Target, the bacterial sulfurtransferase TusB: MLHTVNKSPTESDKLETCLRFTQAGHAVLLIENAVYAALAESAMAGQWPDKSSGITVYVLTPDLAARGLLGRDLHPDIRQIDYPGFVRLVTENDVVQSW

Starting binder, a 118-residue nanobody: QVQLVESGGGLVQPGGSLRLSCAASGFTFSDYFMNWYRQVPGQGLEWVTSIFTDGLIYYADSVKGRFTVSRDNPKSTVSLQMNSLKPEDTGVYYCMALRYLYPSDRHWGQGTQVTVSS

Computed backbone of the complex, before any changes:
């Protein structure tokens, strides 16, 4: 299952709510303003699933670039993906939830 | 009511050309990434190409240099020009619309058959 979030934690509680519904084998993709949550200094510190959870968190690199964030420190467990990676994630997951 | 209708498939000899078209309706076409996939006999679904809302285009290595994707937002159409066709290009070609901001909003066409055979 893939979850996508397009709003930052300062705009809504959608990311926090999304993370409560994640389970092992699920993926979370941060797009648009949600990419601010991927920064190491973000308000999300300590709220990400750990590596043993079986949950994978992605951030869309073009959306980081559009916000001038490419050189910034990200949370170590968040993986960057490009546009083809975005299309692949959506296609490979039978269930997609947009938050 | 969302619809995607592929057309332009057929039988062609190796080295030939075909132009596929996908007509979209029932949604704001300019908000969607448009994608071509193919189902090759004996294999799963294979990504062929994507054209994004900002005009960026990506191709699978197997088709790069032979296939050209384009979109016409006013006409709500995406096209796939296929040149130098090979027997391994044989399959059912599907158009897929993917909404960037809400990717749970994705739509598939019913497909068009392409057969490359001598």
């Amino acid at each position: 299952m893939l979850h996508t979030v397009n709003k930052s934690p300062t705009e809504s509680d959608k990311l926090e709510t999304c993370l409560r519904f994640t389970q092992a084998g699920h993926a979370v993709l941060l797009i648009e303003n949600a990419v601010y949550a991927a920064l190491a200094e973000s308000a999300m510190a300590g709220q990400w699933p750990d590596k043993s959870s079986g949950i994978t968190v992605y951030v869309l690199t073009p959306d980081l670039a559009a916000r001038g964030l490419l050189g910034r420190d990200l949370h170590p467990d968040i993986r960057q993906i490009d546009y083809p990676g975005f299309v692949r994630l959506v296609t490979e997951n039978d269930v997609v939830q947009s938050w | 009511q969302v619809q995607l209708v592929e057309s332009g498939g057929g039988l062609v000899q190796p080295g030939g050309s075909l132009r596929l078209s996908c007509a979209a309706s029932g949604f704001t076409f300019s908000d969607y990434f448009m994608n071509w996939y193919r189902q090759v006999p004996g294999q799963g679904l294979e990504w062929v190409t994507s054209i994004f809302t900002d005009g960026l285009i990506y191709y699978a290595d197997s088709v790069k240099g032979r296939f050209t994707v384009s979109r016409d937002n006013p006409k709500s159409t995406v096209s796939l020009q296929m040149n130098s066709l090979k027997p391994e290009d044989t399959g059912v070609y599907y158009c897929m619309a993917l909404r960037y901001l809400y990717p749970s909003d994705r739509h598939w066409g019913q497909g068009t058959q392409v057969t490359v055979s001598s």

The site on TusB combines a helical face (Y83, P84, F86, V87, R88, V90, T91), strand residues (T4, I31, L60, V96, Q97, S98) and a polar patch around N6, E32 and D63. The starting binder meets the helix with F33 in CDR1, F52, L56 and Y58 in CDR2, and framework residues Y37 and W108. Its CDR3 reaches across the helix, strands and polar patch. Numbering is sequential along each chain and follows no antibody scheme.

All structures and binding effects here are computed estimates, and none has been tested experimentally.

## Design 1: L56K+Y102R+P103A

Swapped into the starting binder, L56K+Y102R+P103A is predicted to impair binding severely. Originally, binder L56 rests on target Y83, Y102 on target S98, and P103 on target T4, F86 and V90. The variant cannot be placed reliably, so its contacts are unknown and no single mutation can be blamed. The starting binder remains the running best.

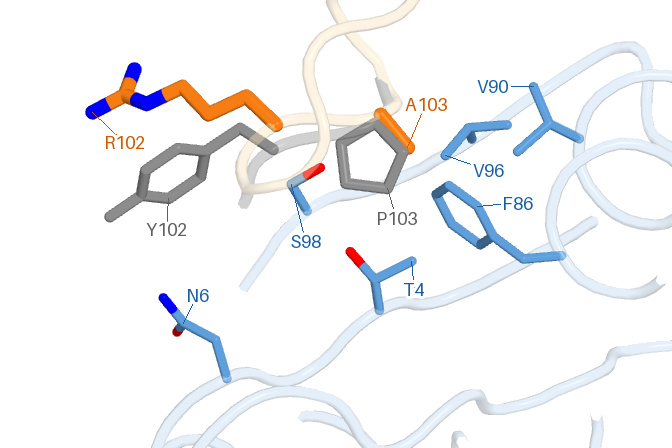
P103A and Y102R near target T4, F86, V90 and S98, with old side chains in gray, new ones in orange and target residues in blue. Each close-up shows one of several predicted models, with close polar atoms joined by dashes; only those that persist from model to model count as bonds in the text.

## Design 2: F52L

When F52L is applied, modeled binding should strengthen. Binder F52 touches target Y83 and V87, whereas leucine touches only Y83. Binder L56 also leaves Y83, while Y100 gains target I31. The contacts do not clearly explain the gain, though a smaller aliphatic side chain may fit better beside the Y83 ring. F52L is carried forward.

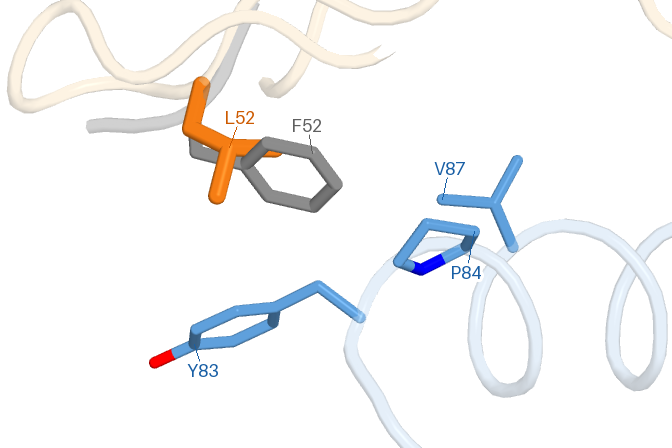
F52L beside target Y83, P84 and V87.

## Design 3: P103I

As far as predicted binding goes, P103I is strongly detrimental. Isoleucine keeps the proline's contacts with target T4, F86 and V90, adds L2 and V96, and makes a backbone hydrogen bond to S98. Its neighbors suffer, however: binder Y100 loses its hydrogen bond to target E32, and S104 loses its side-chain bond to S98 and its contact with V96. Proline's compact, rigid ring probably holds CDR3 in a shape that suits those neighbors. P103 stays.

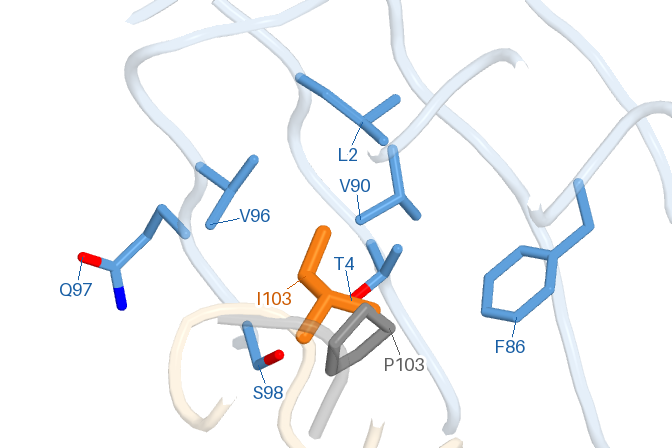
P103I among target L2, T4, F86, V90, V96 and S98.

## Design 4: F33N

Introducing F33N lowers the predicted affinity. Binder F33 lies against target Y83 and F86. Asparagine stays on Y83 and hydrogen bonds to it, but no longer reaches F86. Binder L98 also loses target V87, and P103 loses V90. In this background the new bond apparently does not repay the lost hydrophobic contact, and the mutation is dropped.

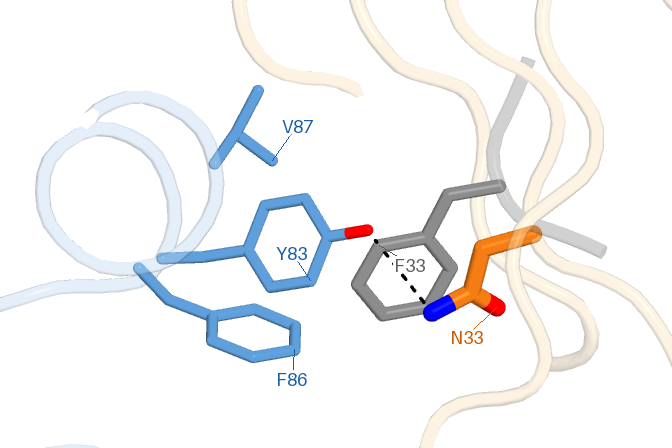
F33N next to target Y83, F86 and V87.

## Design 5: F33Y

Swapped into the running best, F33Y sharply impairs computed binding. Tyrosine touches target Y83 and F86 just as phenylalanine does, and binder Y37 even gains a hydrogen bond to the backbone of target V87. The contacts leave the loss unexplained. One possibility is that the added hydroxyl is crowded or buried without a partner. The running best is unchanged.

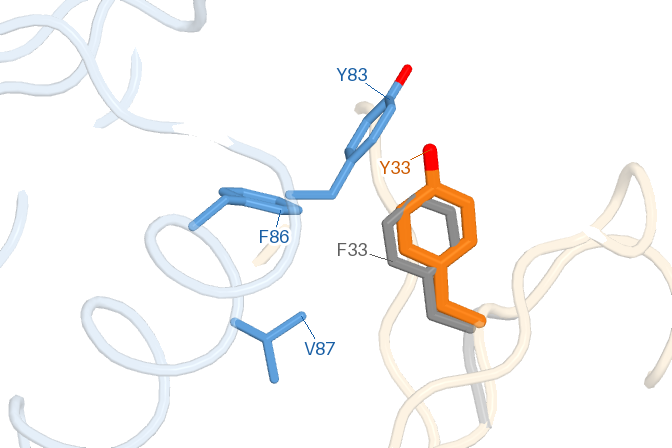
F33Y against target Y83, F86 and V87.

## Design 6: L101S

When L101S is applied, the predicted interaction should strengthen. Binder L101 holds target N6 through a backbone hydrogen bond, but sets a nonpolar side chain against acidic E32. Serine keeps the N6 bond and hydrogen bonds to E32, as binder Y100 gives up its own bond to E32 and its contact with I31. Binder Y102 now reaches target N6, and P103 reaches I31. A small hydroxyl seems a better partner for the carboxylate. L101S joins F52L in the running best.

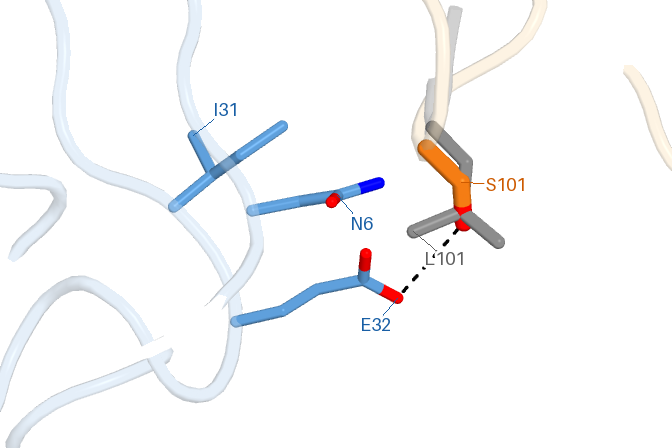
L101S beside target N6, I31 and E32.

## Design 7: F33N+Y100W+Y102R

For predicted binding, F33N+Y100W+Y102R is detrimental. Binder N33 keeps target Y83 but loses F86. W100 retains the tyrosine's hydrogen bond to target D63 and its contacts with L60 and F86, while shifting away from E32 toward P62 and Y83. R102 keeps target S98 but loses N6, and binder S101 loses its backbone bond to N6 too. A looser hold on the polar patch may matter, though this design cannot separate the mutations. None is kept.

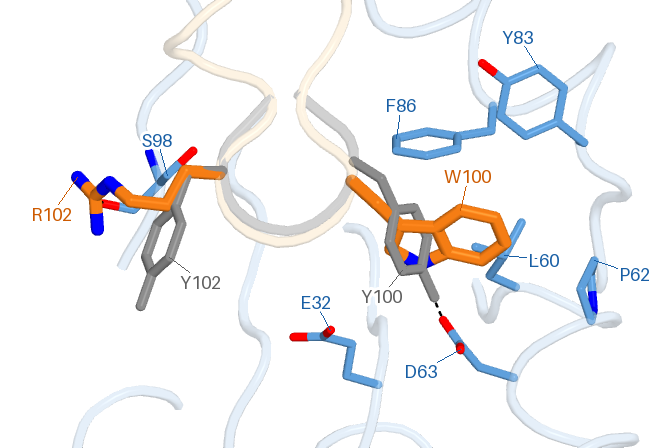
Y100W and Y102R with target E32, L60, P62, D63, Y83, F86 and S98.

## Design 8: Y102R

Introducing Y102R alone decreases the computed affinity. Binder Y102 spans target N6 and S98. Arginine adds a hydrogen bond to the S98 backbone but leaves N6, and binder S101 loses its bond to target E32. The flat ring may steady this stretch of CDR3 better than a flexible, charged chain does. Y102 stays.

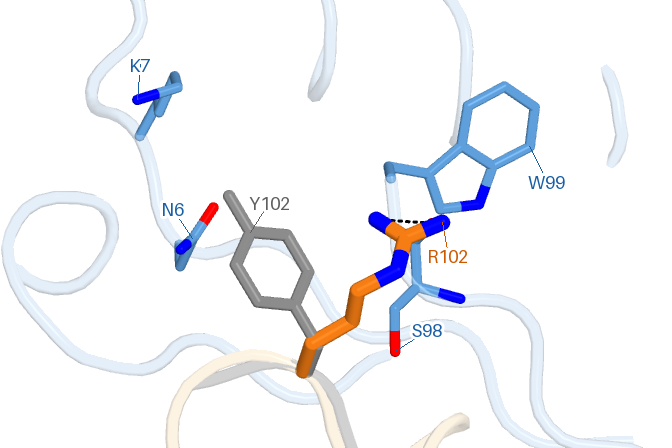
Y102R near target N6, K7, S98 and W99.

## Design 9: Y100W

Swapped into the running best, Y100W is expected to impair binding heavily. Binder Y100 sits among target E32, L60 and F86 and hydrogen bonds to D63. Tryptophan keeps only E32 and F86. It does reach D63 in design 7, so the bond is possible, but the bulkier ring seems unable to satisfy D63 and E32 together as tyrosine does. Y100 is retained.

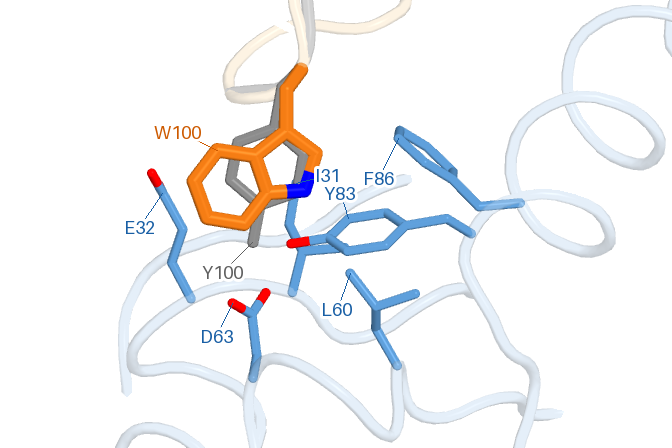
Y100W among target E32, L60, D63 and F86.

## Design 10: L52I

When L52I is applied, modeled binding should stay about the same. Isoleucine touches target Y83 just as leucine does, and nothing else shifts. The position appears to accept a medium aliphatic side chain with either branching pattern. The running best keeps L52.

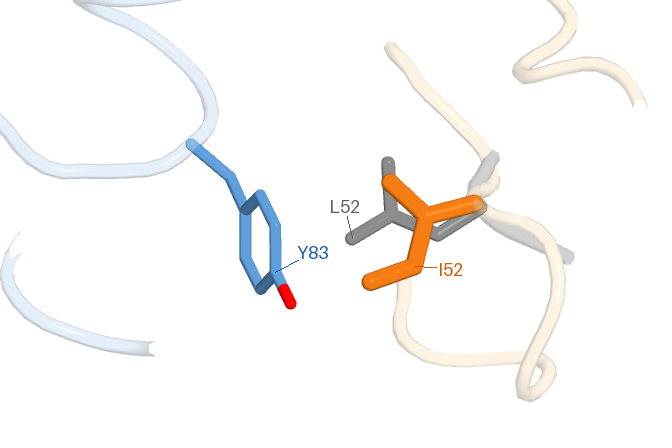
L52I beside target Y83.

## Design 11: P103I

As far as computed binding goes, P103I on the S101 background is highly detrimental. Isoleucine again adds target L2, V96 and a backbone bond to S98, here at the expense of I31. Binder S101 loses its hydrogen bonds to target N6 and E32, and Y102 loses N6. As in design 3, local gains come with broken polar contacts nearby, supporting the idea that proline organizes the loop. P103 stays.

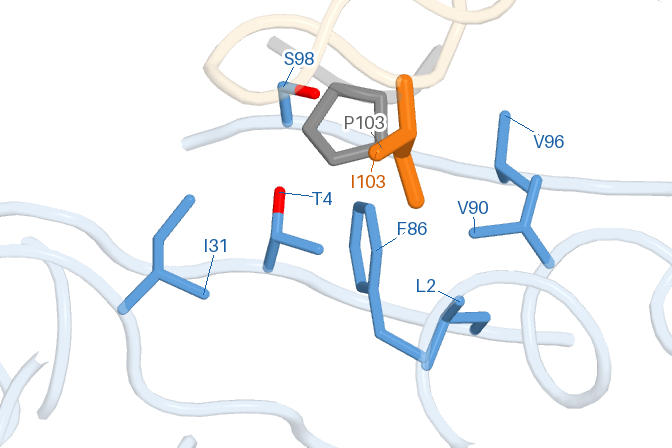
P103I with target L2, T4, I31, F86, V90, V96 and S98.

## Design 12: S50K

Introducing S50K greatly reduces the predicted affinity. Binder S50 only grazes target V87, and the lysine variant yields no trustworthy complex from which to read contacts. A long, charged side chain probably finds neither room nor a partner against this hydrophobic part of the helix. The mutation is dropped.

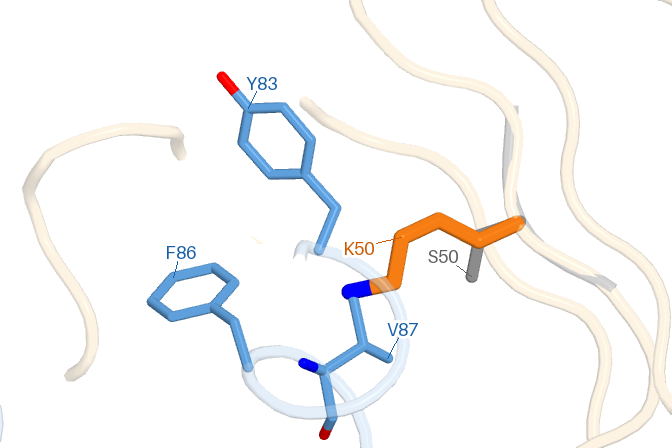
S50K laid onto the earlier design's pose, near target Y83, F86 and V87.

## Design 13: L52F

Swapped into the running best, L52F impairs predicted binding. Both side chains touch target Y83. With phenylalanine, binder L56 returns to Y83, while framework W47 loses target R88. The reversal agrees with design 2 and suggests that the larger ring seats the binder less well on the helix. L52 stays.

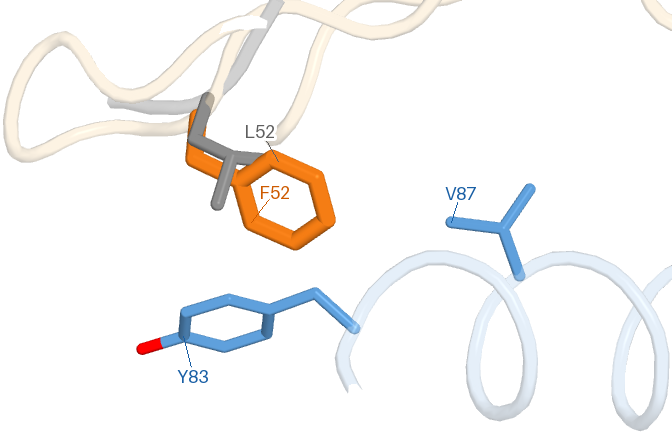
L52F next to target Y83 and V87.

## Design 14: S101D

When S101D is applied, computed binding should weaken drastically. Binder S101 hydrogen bonds to target N6 and E32, whereas aspartate loses those bonds and merely brushes I31 and E32. Binder Y102 also loses target N6, and P103 loses I31. Repulsion between the aspartate and E32 is the likely cause, so being small and polar is not enough here. S101 is retained.

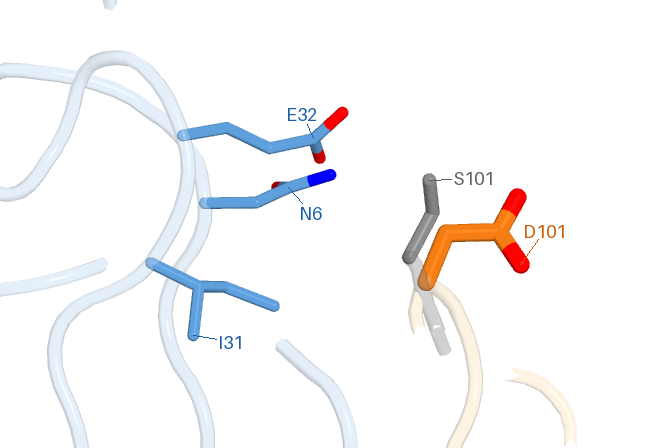
S101D near target N6, I31 and E32.

## Design 15: F33N+R99N+R106H

For predicted binding, F33N+R99N+R106H is beneficial. Binder N33 trades contact with target F86 for a hydrogen bond to Y83. Binder N35 also bonds to Y83, and S50 settles against it. Position 99 has no stable target contact before or after. H106 gives up the arginine's hydrogen bonds to the backbone of target V90, N93 and D94, and lies against V90 and V96.

F33N alone is unfavorable in design 4, so either its effect depends on its surroundings or the other mutations outweigh it. No variant settles which deserves the credit. All three enter the running best.

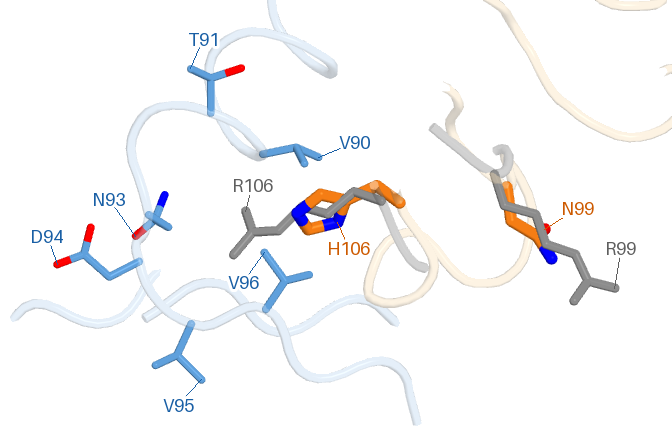
R106H and R99N, with target V90, N93, D94 and V96.

## Design 16: S101L+S104G+H106K

Introducing S101L+S104G+H106K causes a large drop in predicted affinity. Binder L101 touches target E32 but lacks the serine's bonds to E32 and N6. S104 lies against target V96 and Q97 and bonds to S98 through both backbone and side chain, whereas glycine hardly engages this strand. K106 gains bonds to the backbone of target V90 and N93 but loses V96. Losing both serine anchors is a plausible cause, though the effects are not separated. None is kept.

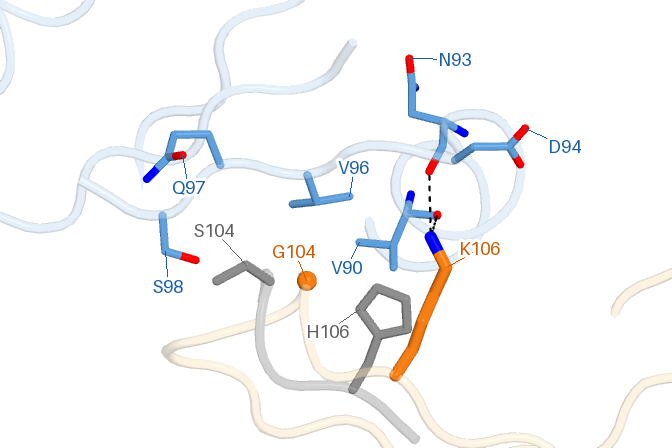
H106K and S104G along target V90, N93, V96, Q97 and S98.

## Design 17: N35D

Swapped into the running best, N35D leaves predicted binding essentially unchanged. Aspartate, like asparagine, hydrogen bonds to target Y83 and touches V87, and binder M96 picks up target T91. Either side chain can plausibly accept a bond from the tyrosine hydroxyl. N35 stays.

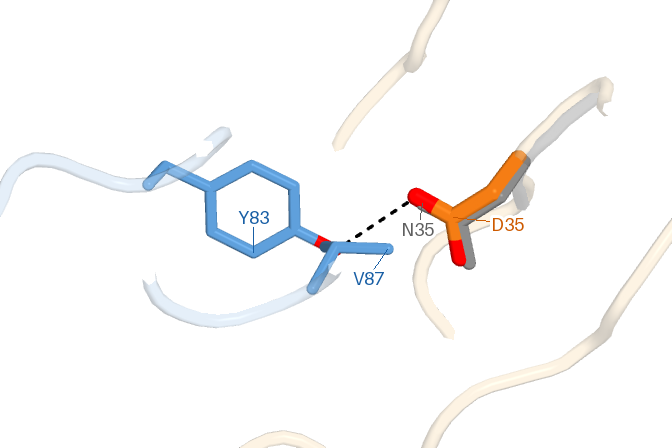
N35D beside target Y83 and V87.

## The overall best and what TusB favors

Design 15 is the overall best. It carries F33N+F52L+R99N+L101S+R106H, has a confidently modeled interface, and is predicted to bind far better than the starting binder.

Final sequence: QVQLVESGGGLVQPGGSLRLSCAASGFTFSDYNMNWYRQVPGQGLEWVTSILTDGLIYYADSVKGRFTVSRDNPKSTVSLQMNSLKPEDTGVYYCMALNYSYPSDHHWGQGTQVTVSS

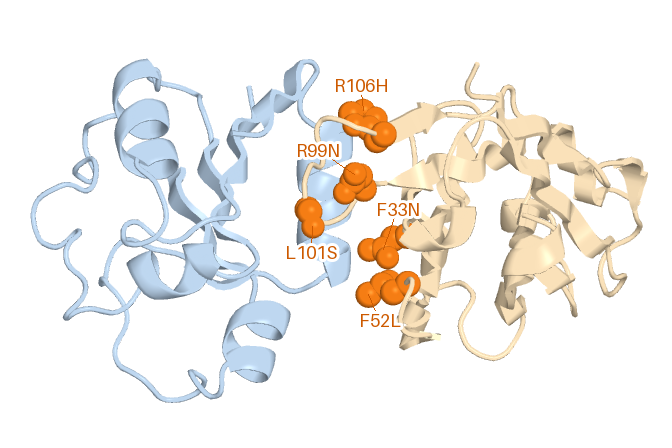
The whole final complex, with the target in pale blue, the binder in pale orange and side chains that differ from the start as orange spheres.

On the helix, the predictions favor surrounding target Y83 with modest side chains: leucine or isoleucine at binder 52, asparagine or aspartate at 35, and a small serine at 50. N33 adds a hydrogen bond, but is favored only in the combination that includes N99 and H106. Binder Y37, W47, Y58, L98 and W108 cover the helix from P84 to T91, although their importance is not probed individually.

In CDR3, the predictions favor tyrosine at 100 to reach target D63, a small neutral hydrogen-bond donor at 101 for E32, tyrosine at 102 across N6 and S98, and proline at 103 against T4, I31 and F86. Binder S104 on target S98 and H106 on V90 and V96 complete the interface, with support only from combined mutations.

The models disfavor tyrosine at binder 33, lysine at 50, phenylalanine at 52, tryptophan at 100, an acid at 101, arginine at 102 and isoleucine at 103. Extra contacts at one position tend not to help predicted binding when they cost CDR3 its hydrogen bonds to target N6, E32 or S98.